Substitutions in a nanobody directed at a Lentisphaerota acylphosphatase

The starting design was a 114-residue nanobody (VHH) that lay against a mostly loop-built surface of acylphosphatase from a Lentisphaerota bacterium. All structures and binding outcomes described here were computed, not measured. Residues are numbered sequentially along each chain, not by an antibody scheme.

Target sequence: MSPKNNVRREVYFSGQVQGVGFRYTVMRLAANREVTGFVRNLPDGRVQMIAEGASGEIDRLLDGIRDAMGGYVQDEETTEASATGEFLTFGVR

Starting nanobody: DVQLQESGGGLVQAGGSLRLSCAASGSVLSFKHMGWWRQAPGKEREFVARIWRSGSITLADSVKGRFTISIDSAENTLALQMNRLKPEDTAVYYCFAVGSGVYWGQGTQVTVSS

A model of the two together, with the target as the first chain:
């Protein structure tokens, strides 16, 4: 196995994303991936996800979220940075 | 019940090297990932390195190019090779493993003298 660079993605989901099981769906999907971080509801009605891992693992997590919950999502905004390593698990806040 | 035990700490002069090991009571291959955090006196714990079962690695910016993390499945250990050590690397180094829960070792002291 070869080492791969890990990244940090901050993803903001807009739409009917709160109160529909979105965060727990994200956590369930993330549990099957090599990602750490968290997902939380924001006061403005968006859902924020912070994910750290290899870019391909985060891409597959996002694909899973779109497949499971895409009907609730109107928009995704993403920024990318270097992974910090600060998270041991992936959780819901 | 998972137990982790660090070894390999000690006193070293700046520019020197140390190799830390973390032995696990269960198979190291059973965890999702393992790694190292450290804590210097008066400071919060700081992430150092993580390796996933796939071999994917994260290193803190402060140690990139100097530290290497690896799993030795034959010895059933996690290793941290620390090269070109600096006084600011002085800390207690803690092994962690994540699987069914989050597990920590008791720590090993690394002291880098100028």
């Amino acid at each position: 196995m070869s080492p791969k660079n890990n990244v940090r993605r901050e993803v903001y989901f807009s739409g009917q994303v709160q109160g529909v099981g979105f965060r727990y769906t994200v956590m369930r999907l993330a549990a099957n991936r090599e990602v750490t971080g968290f997902v939380r509801n924001l006061p403005d009605g968006r859902v924020q996800m912070i994910a750290e891992g290899a870019s391909g693992e985060i891409d597959r997590l996002l694909d899973g979220i779109r497949d499971a919950m895409g009907g609730y999502v109107q928009d995704e905004e993403t920024t990318e940075a270097s992974a910090t390593g600060e998270f041991l698990t992936f959780g819901v806040r | 019940d998972v137990q982790l035990q660090e070894s390999g700490g000690g006193l070293v002069q700046a520019g020197g090297s140390l190799r830390l090991s973390c032995a696990a009571s269960g198979s190291v291959l059973s965890f999702k990932h393992m790694g190292w955090w450290r804590q210097a006196p008066g400071k919060e714990r700081e992430f150092v390195a993580r390796i996933w079962r796939s071999g994917s690695i994260t290193l803190a910016d402060s140690v990139k190019g100097r530290f290497t993390i690896s799993i030795d499945s034959a010895e059933n250990t996690l290793a941290l090779q620390m090269n070109r050590l600096k006084p600011e690397d002085t800390a207690v180094y803690y092994c962690f493993a994540v699987g069914s829960g989050v597990y920590w070792g008791q720590g090993t002291q690394v002291t880098v003298s100028s």

The binder's CDR2 met target N6 and E34 to T36: W52 lay across E34, V35 and T36, S54 hydrogen-bonded to E34, and T58 to N6. The rest of the interface engaged the target loop from G85 to L88. Binder H33, F96, V98 and W104 surrounded target L88, framework residues W37 and F47 rested on target E86 and G85, and binder H33 and R50 bonded to the loop's backbone. Each round modified the best design so far, called the parent, and was compared with it.

In round 1, the predicted effect of S54E on affinity was strongly detrimental. The serine had hydrogen-bonded to target E34 through both backbone and side chain, whereas the variant could not be placed reliably on the target. A longer, negatively charged side chain was probably repelled by E34.

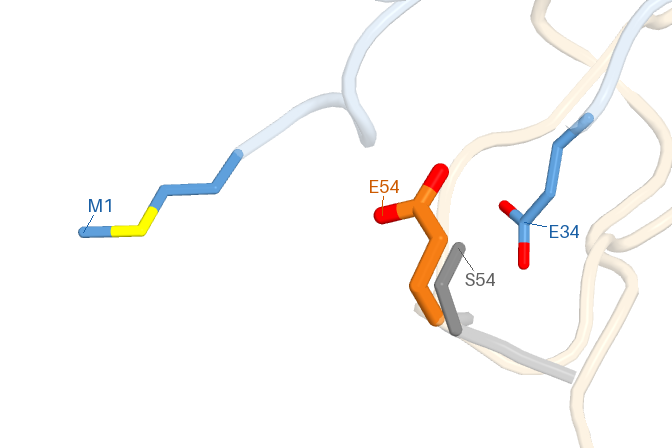
S54E near target M1 and E34, with the old side chain in gray, the new one in orange and target residues in blue. Dashes in these pictures mark polar contacts in a single prediction; some don't hold up in repeat predictions, and the text doesn't count them.

With R50L in round 2, the nanobody was expected to bind about as strongly as the parent, which was kept. The arginine had bonded to the backbone of target F87, and leucine made no lasting contact. That bond apparently contributed little in this background.

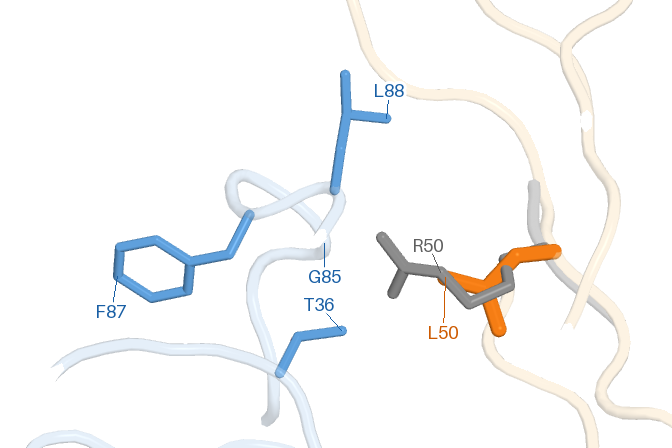
R50L with target T36, G85, F87 and L88.

Round 3 tested W52G, which greatly weakened predicted affinity. Glycine removed the ring that had covered target E34, V35 and T36, and no dependable binding arrangement emerged. The lost packing surface was the likely cause.

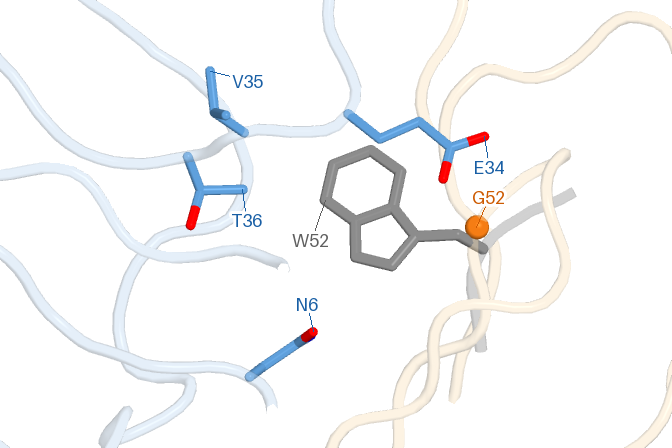
W52G with target N6, E34, V35 and T36.

The computed effect of W52K in round 4 was also severely detrimental, and the binding orientation was uncertain. Lysine could in principle pair with target E34, but a thin, flexible chain seemed a poor replacement for a broad ring.

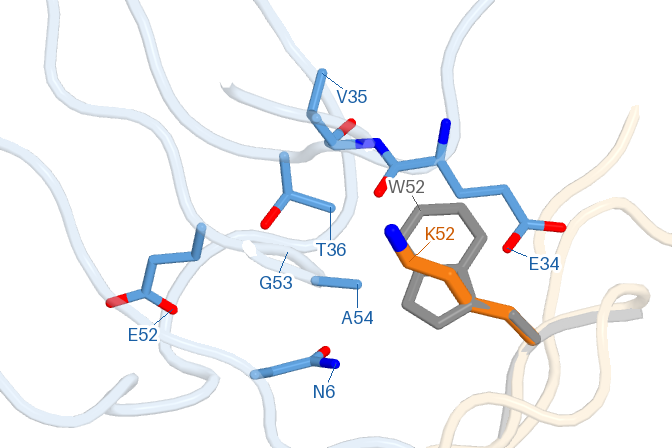
W52K overlaid on the parent's pose, near target N6, E34 to T36 and E52 to A54.

Carrying W52V in round 5, the binder was predicted to hold the target far less strongly. Again the model found no convincing placement. Valine is hydrophobic but short, suggesting that this position needed size and a flat face as well. Tryptophan was retained.

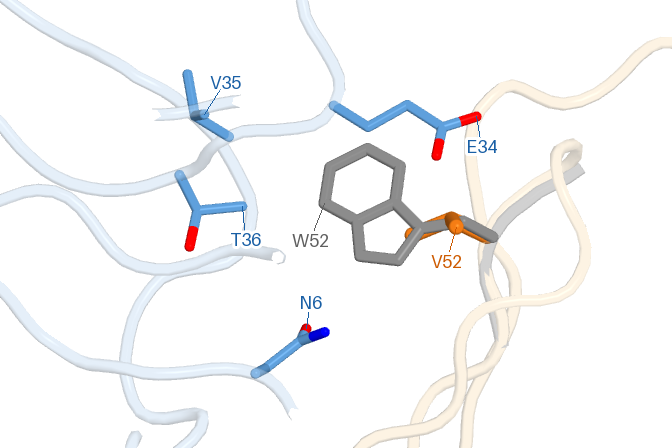
W52V overlaid on the parent's pose, near target N6, E34, V35 and T36.

In round 6, L29S left predicted affinity essentially as it was and was not adopted. Neither side chain at this CDR1 position touched the target consistently, which fitted the neutral result.

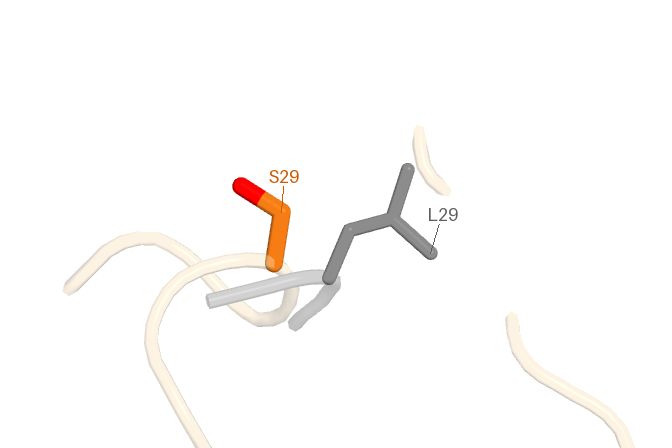
L29S, with no target residue close enough to be drawn.

For S56E in round 7, the modelled effect was detrimental, and the parent stood. The CDR2 serine had only grazed target K4, N6 and E34, and the glutamate brushed target S2 and E34. Such marginal contacts explained little, although added negative charge near E34 may again have been unfavorable.

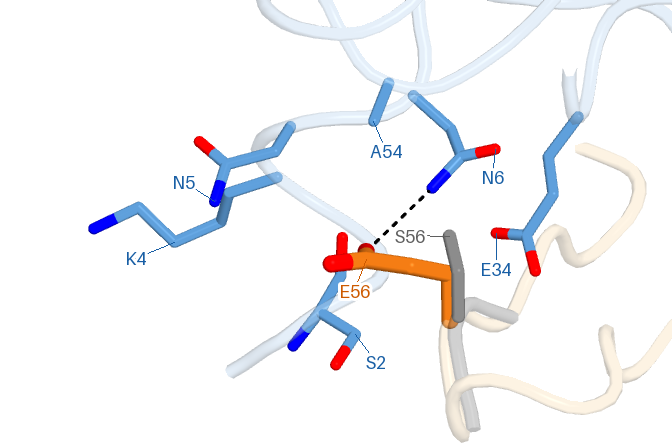
S56E near target S2, K4, N6 and E34.

Given W52F in round 8, the nanobody was expected to bind much more strongly, and this variant became the parent. Phenylalanine kept the packing on target E34 and V35 but exchanged T36 for N6. Elsewhere, binder K32 gained a hydrogen bond to the backbone of target R33, binder I57 formed a main-chain bond with target N6, and binder T58 reached target A83. The smaller ring may have let the loops settle closer while preserving the aromatic face that glycine, lysine and valine lacked.

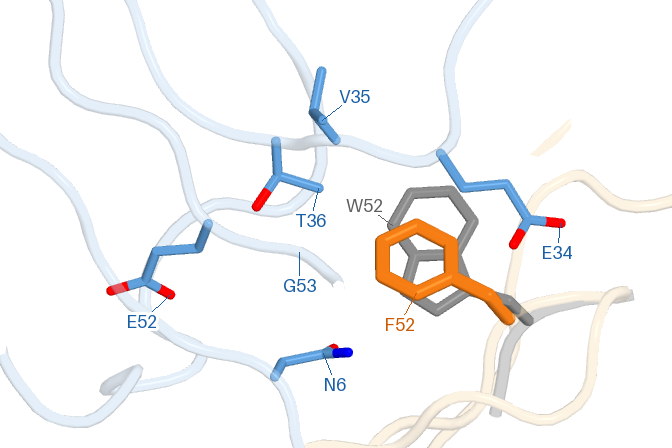
W52F with target N6, E34 to T36, E52 and G53.

Round 9 combined F52W+T58L+V98Q, which improved predicted affinity and was carried forward. The restored tryptophan again covered target E34 to T36. Leucine 58 gave up the threonine's hydrogen bond but still packed against target N6 and A83, and CDR3 position 98 shifted its contact from target L88 to T89.

Binder K32 and R50 added bonds to the backbones of target A31 and G85, respectively, and binder W37 reached target L88. Packing was lost between binder H33 and target L88, binder F47 and target T84, and binder I57 and target P3. This round could not assign the gain to any one substitution, but it showed that a favorable design did not require phenylalanine at 52.

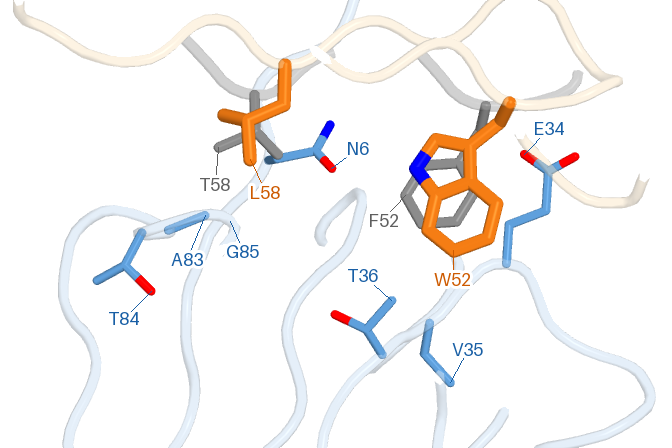
F52W and T58L with target N6, E34 to T36 and A83 to G85.

In round 10, no appreciable effect on affinity was expected from R53I+S56G+L58Q, and the parent was kept. Binder position 53 only skimmed target E34 with either side chain. Glycine 56 lost the hydrogen bond that serine made to target N6 in this parent, and glutamine 58 kept N6 but lost A83. Binder W37 gained contact with target F87, while binder H33 lost its bond to the L88 backbone. The changes may each have been minor, or may have offset one another.

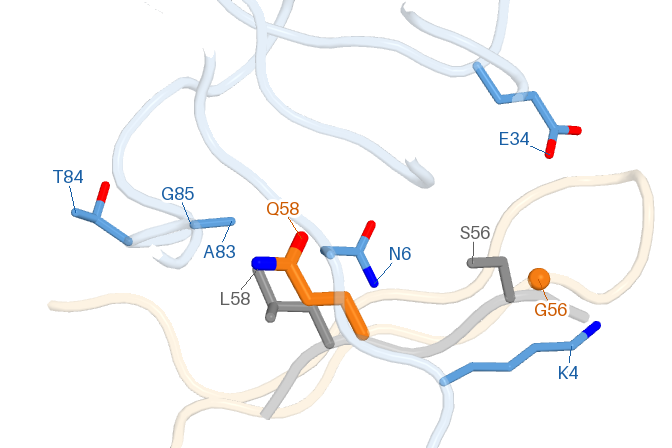
L58Q and S56G near target K4, N6, E34 and A83 to G85.

With S54T in round 11, the binder was predicted to bind less strongly, so serine stayed. Threonine still hydrogen-bonded to target E34 and also packed against it, but the bond from the binder's backbone disappeared. The extra methyl group plausibly disturbed a close fit. Together with S54E, this suggested a preference for a very small hydrogen-bond donor.

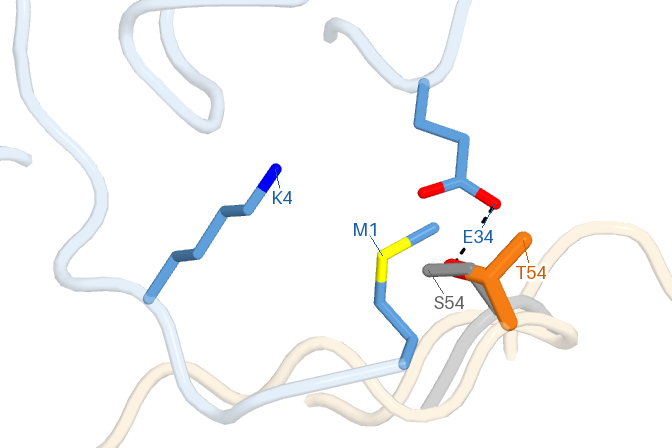
S54T near target M1, K4 and E34.

Round 12 introduced L58I, which sharply weakened computed affinity and was discarded. Isoleucine kept contact with target N6 but no longer reached A83. Because the two residues are isomers, shape was the likely difference: isoleucine branches right beside the backbone, leucine one carbon further out.

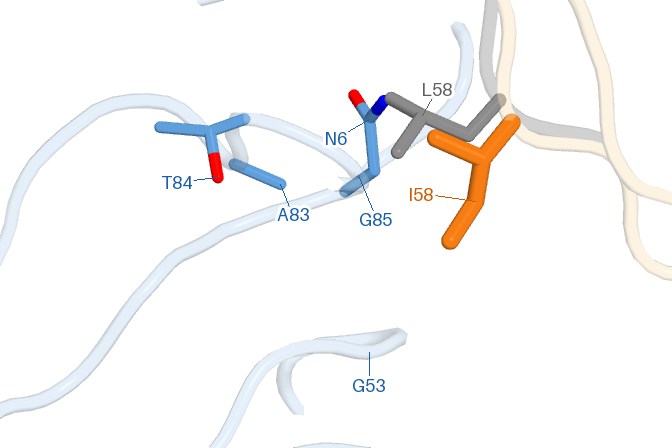
L58I with target N6, G53 and A83 to G85.

The predicted effect of L58T in round 13 was strongly detrimental, and leucine remained. Threonine recovered its hydrogen bond to target N6, but the A83 contact was lost, as was the bond from binder S56 to N6. This isolated reversal supported a role for leucine in the round 9 gain. Glutamine had also missed A83 without a net penalty, albeit alongside other changes, so the early branching shared by threonine and isoleucine may have mattered more than that contact alone.

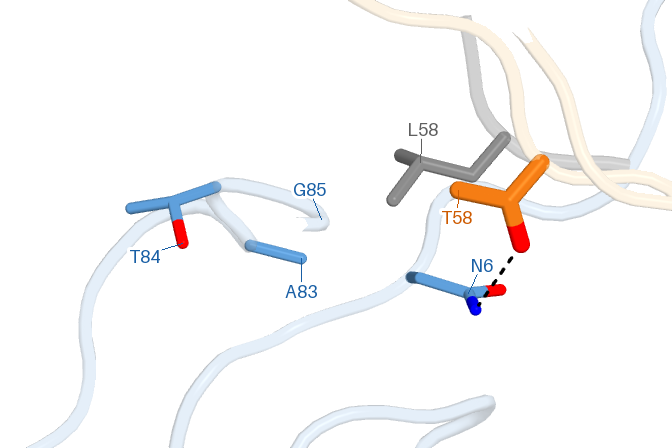
L58T with target N6 and A83 to G85.

Bearing L58T+Q98V+S100L in round 14, the nanobody was expected to bind far less strongly, and the set was dropped. Threonine 58 touched target N6 but not A83. Valine 98 traded the glutamine's packing on target T89 for glancing contact with L88 and T89, and binder W37 lost target L88. Position 100 made no persistent contact as serine or leucine. Since L58T alone had caused a large predicted loss, the CDR3 substitutions could not be judged separately.

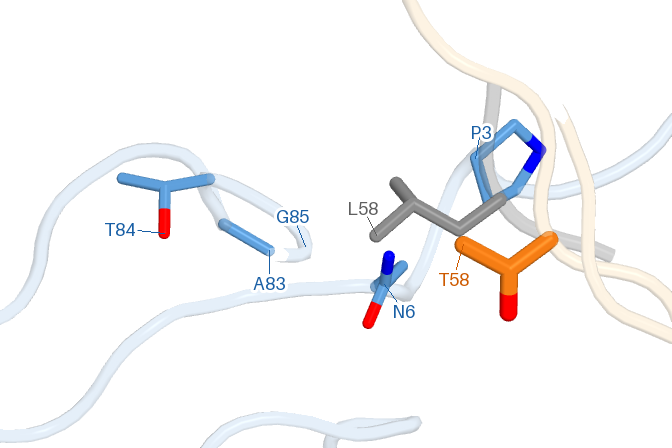
L58T near target P3, N6 and A83 to G85.

In round 15, K32Y greatly weakened predicted affinity and was not retained. The CDR1 lysine had hydrogen-bonded to the backbones of target A30, A31 and R33, at the end of a helix, while tyrosine made no stable contact. Helix ends of this kind expose carbonyl oxygens that suit a positive amine on a flexible chain, which a stiff, neutral ring probably could not replace.

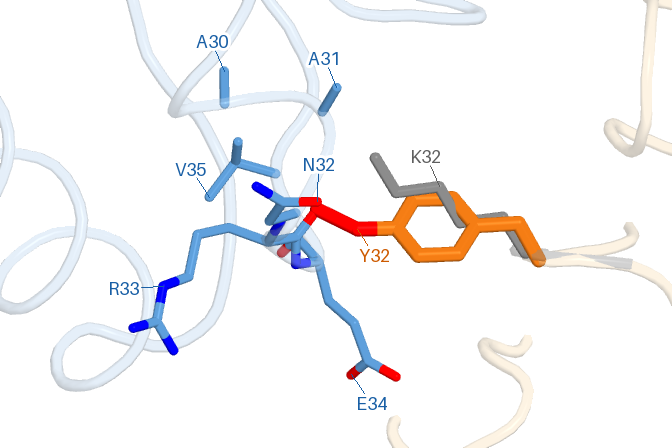
K32Y with target residues A30 to V35.

For F96V in round 16, the computed effect on affinity was beneficial, and the variant became the parent. Valine packed on target L88 as phenylalanine had. Binder H33 and V102 now also packed on L88, and binder W52 gained a hydrogen bond to target N6. The smaller side chain may have made room for its neighbors to close around the target's leucine.

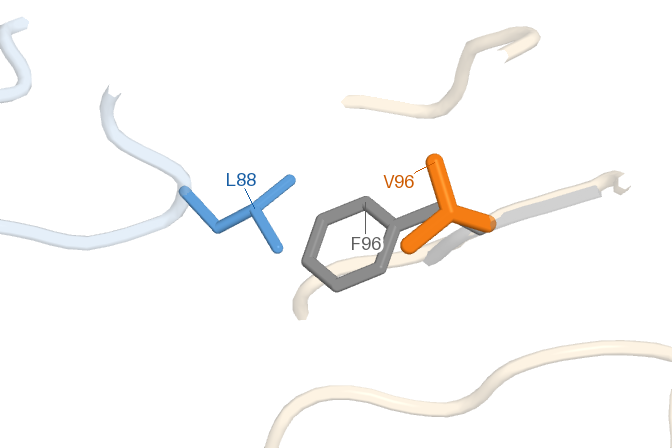
F96V with target L88.

The best design overall was that of round 16, which differed from the start by T58L+F96V+V98Q. It was predicted to bind far more strongly than the starting nanobody, with a confidently modelled interface.

Final nanobody: DVQLQESGGGLVQAGGSLRLSCAASGSVLSFKHMGWWRQAPGKEREFVARIWRSGSILLADSVKGRFTISIDSAENTLALQMNRLKPEDTAVYYCVAQGSGVYWGQGTQVTVSS

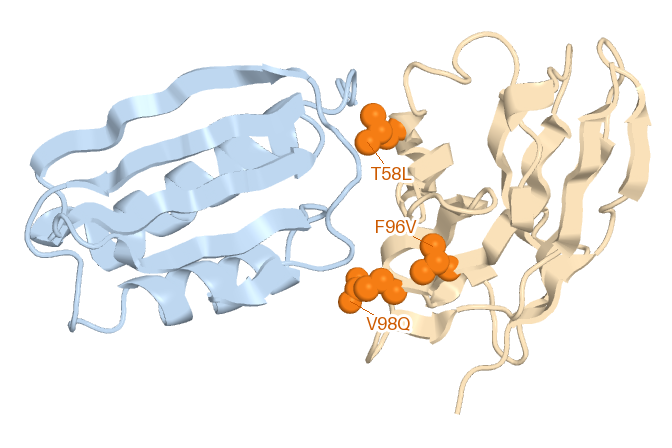
The final complex, with the target in pale blue, the binder in pale orange and side chains that differ from the start as orange spheres.

On this target, the predictions favored a binder with an aromatic ring at 52 over target E34 and V35, serine at 54 bonding to E34, leucine at 58 spanning target N6 and A83, and lysine at 32 facing the target backbone at A30, A31 and R33. They also favored enclosing target L88 with binder H33, W37, V96, V102 and W104, with valine preferred to phenylalanine at 96. Binder Q98 lay against target T89, although its own contribution was never isolated, and positions 29 and 50 tolerated the replacements tried. The predictions disfavored glutamate at binder positions 54 and 56, threonine at 54, small or nonaromatic side chains at 52, isoleucine or threonine at 58 in place of leucine, and tyrosine at 32.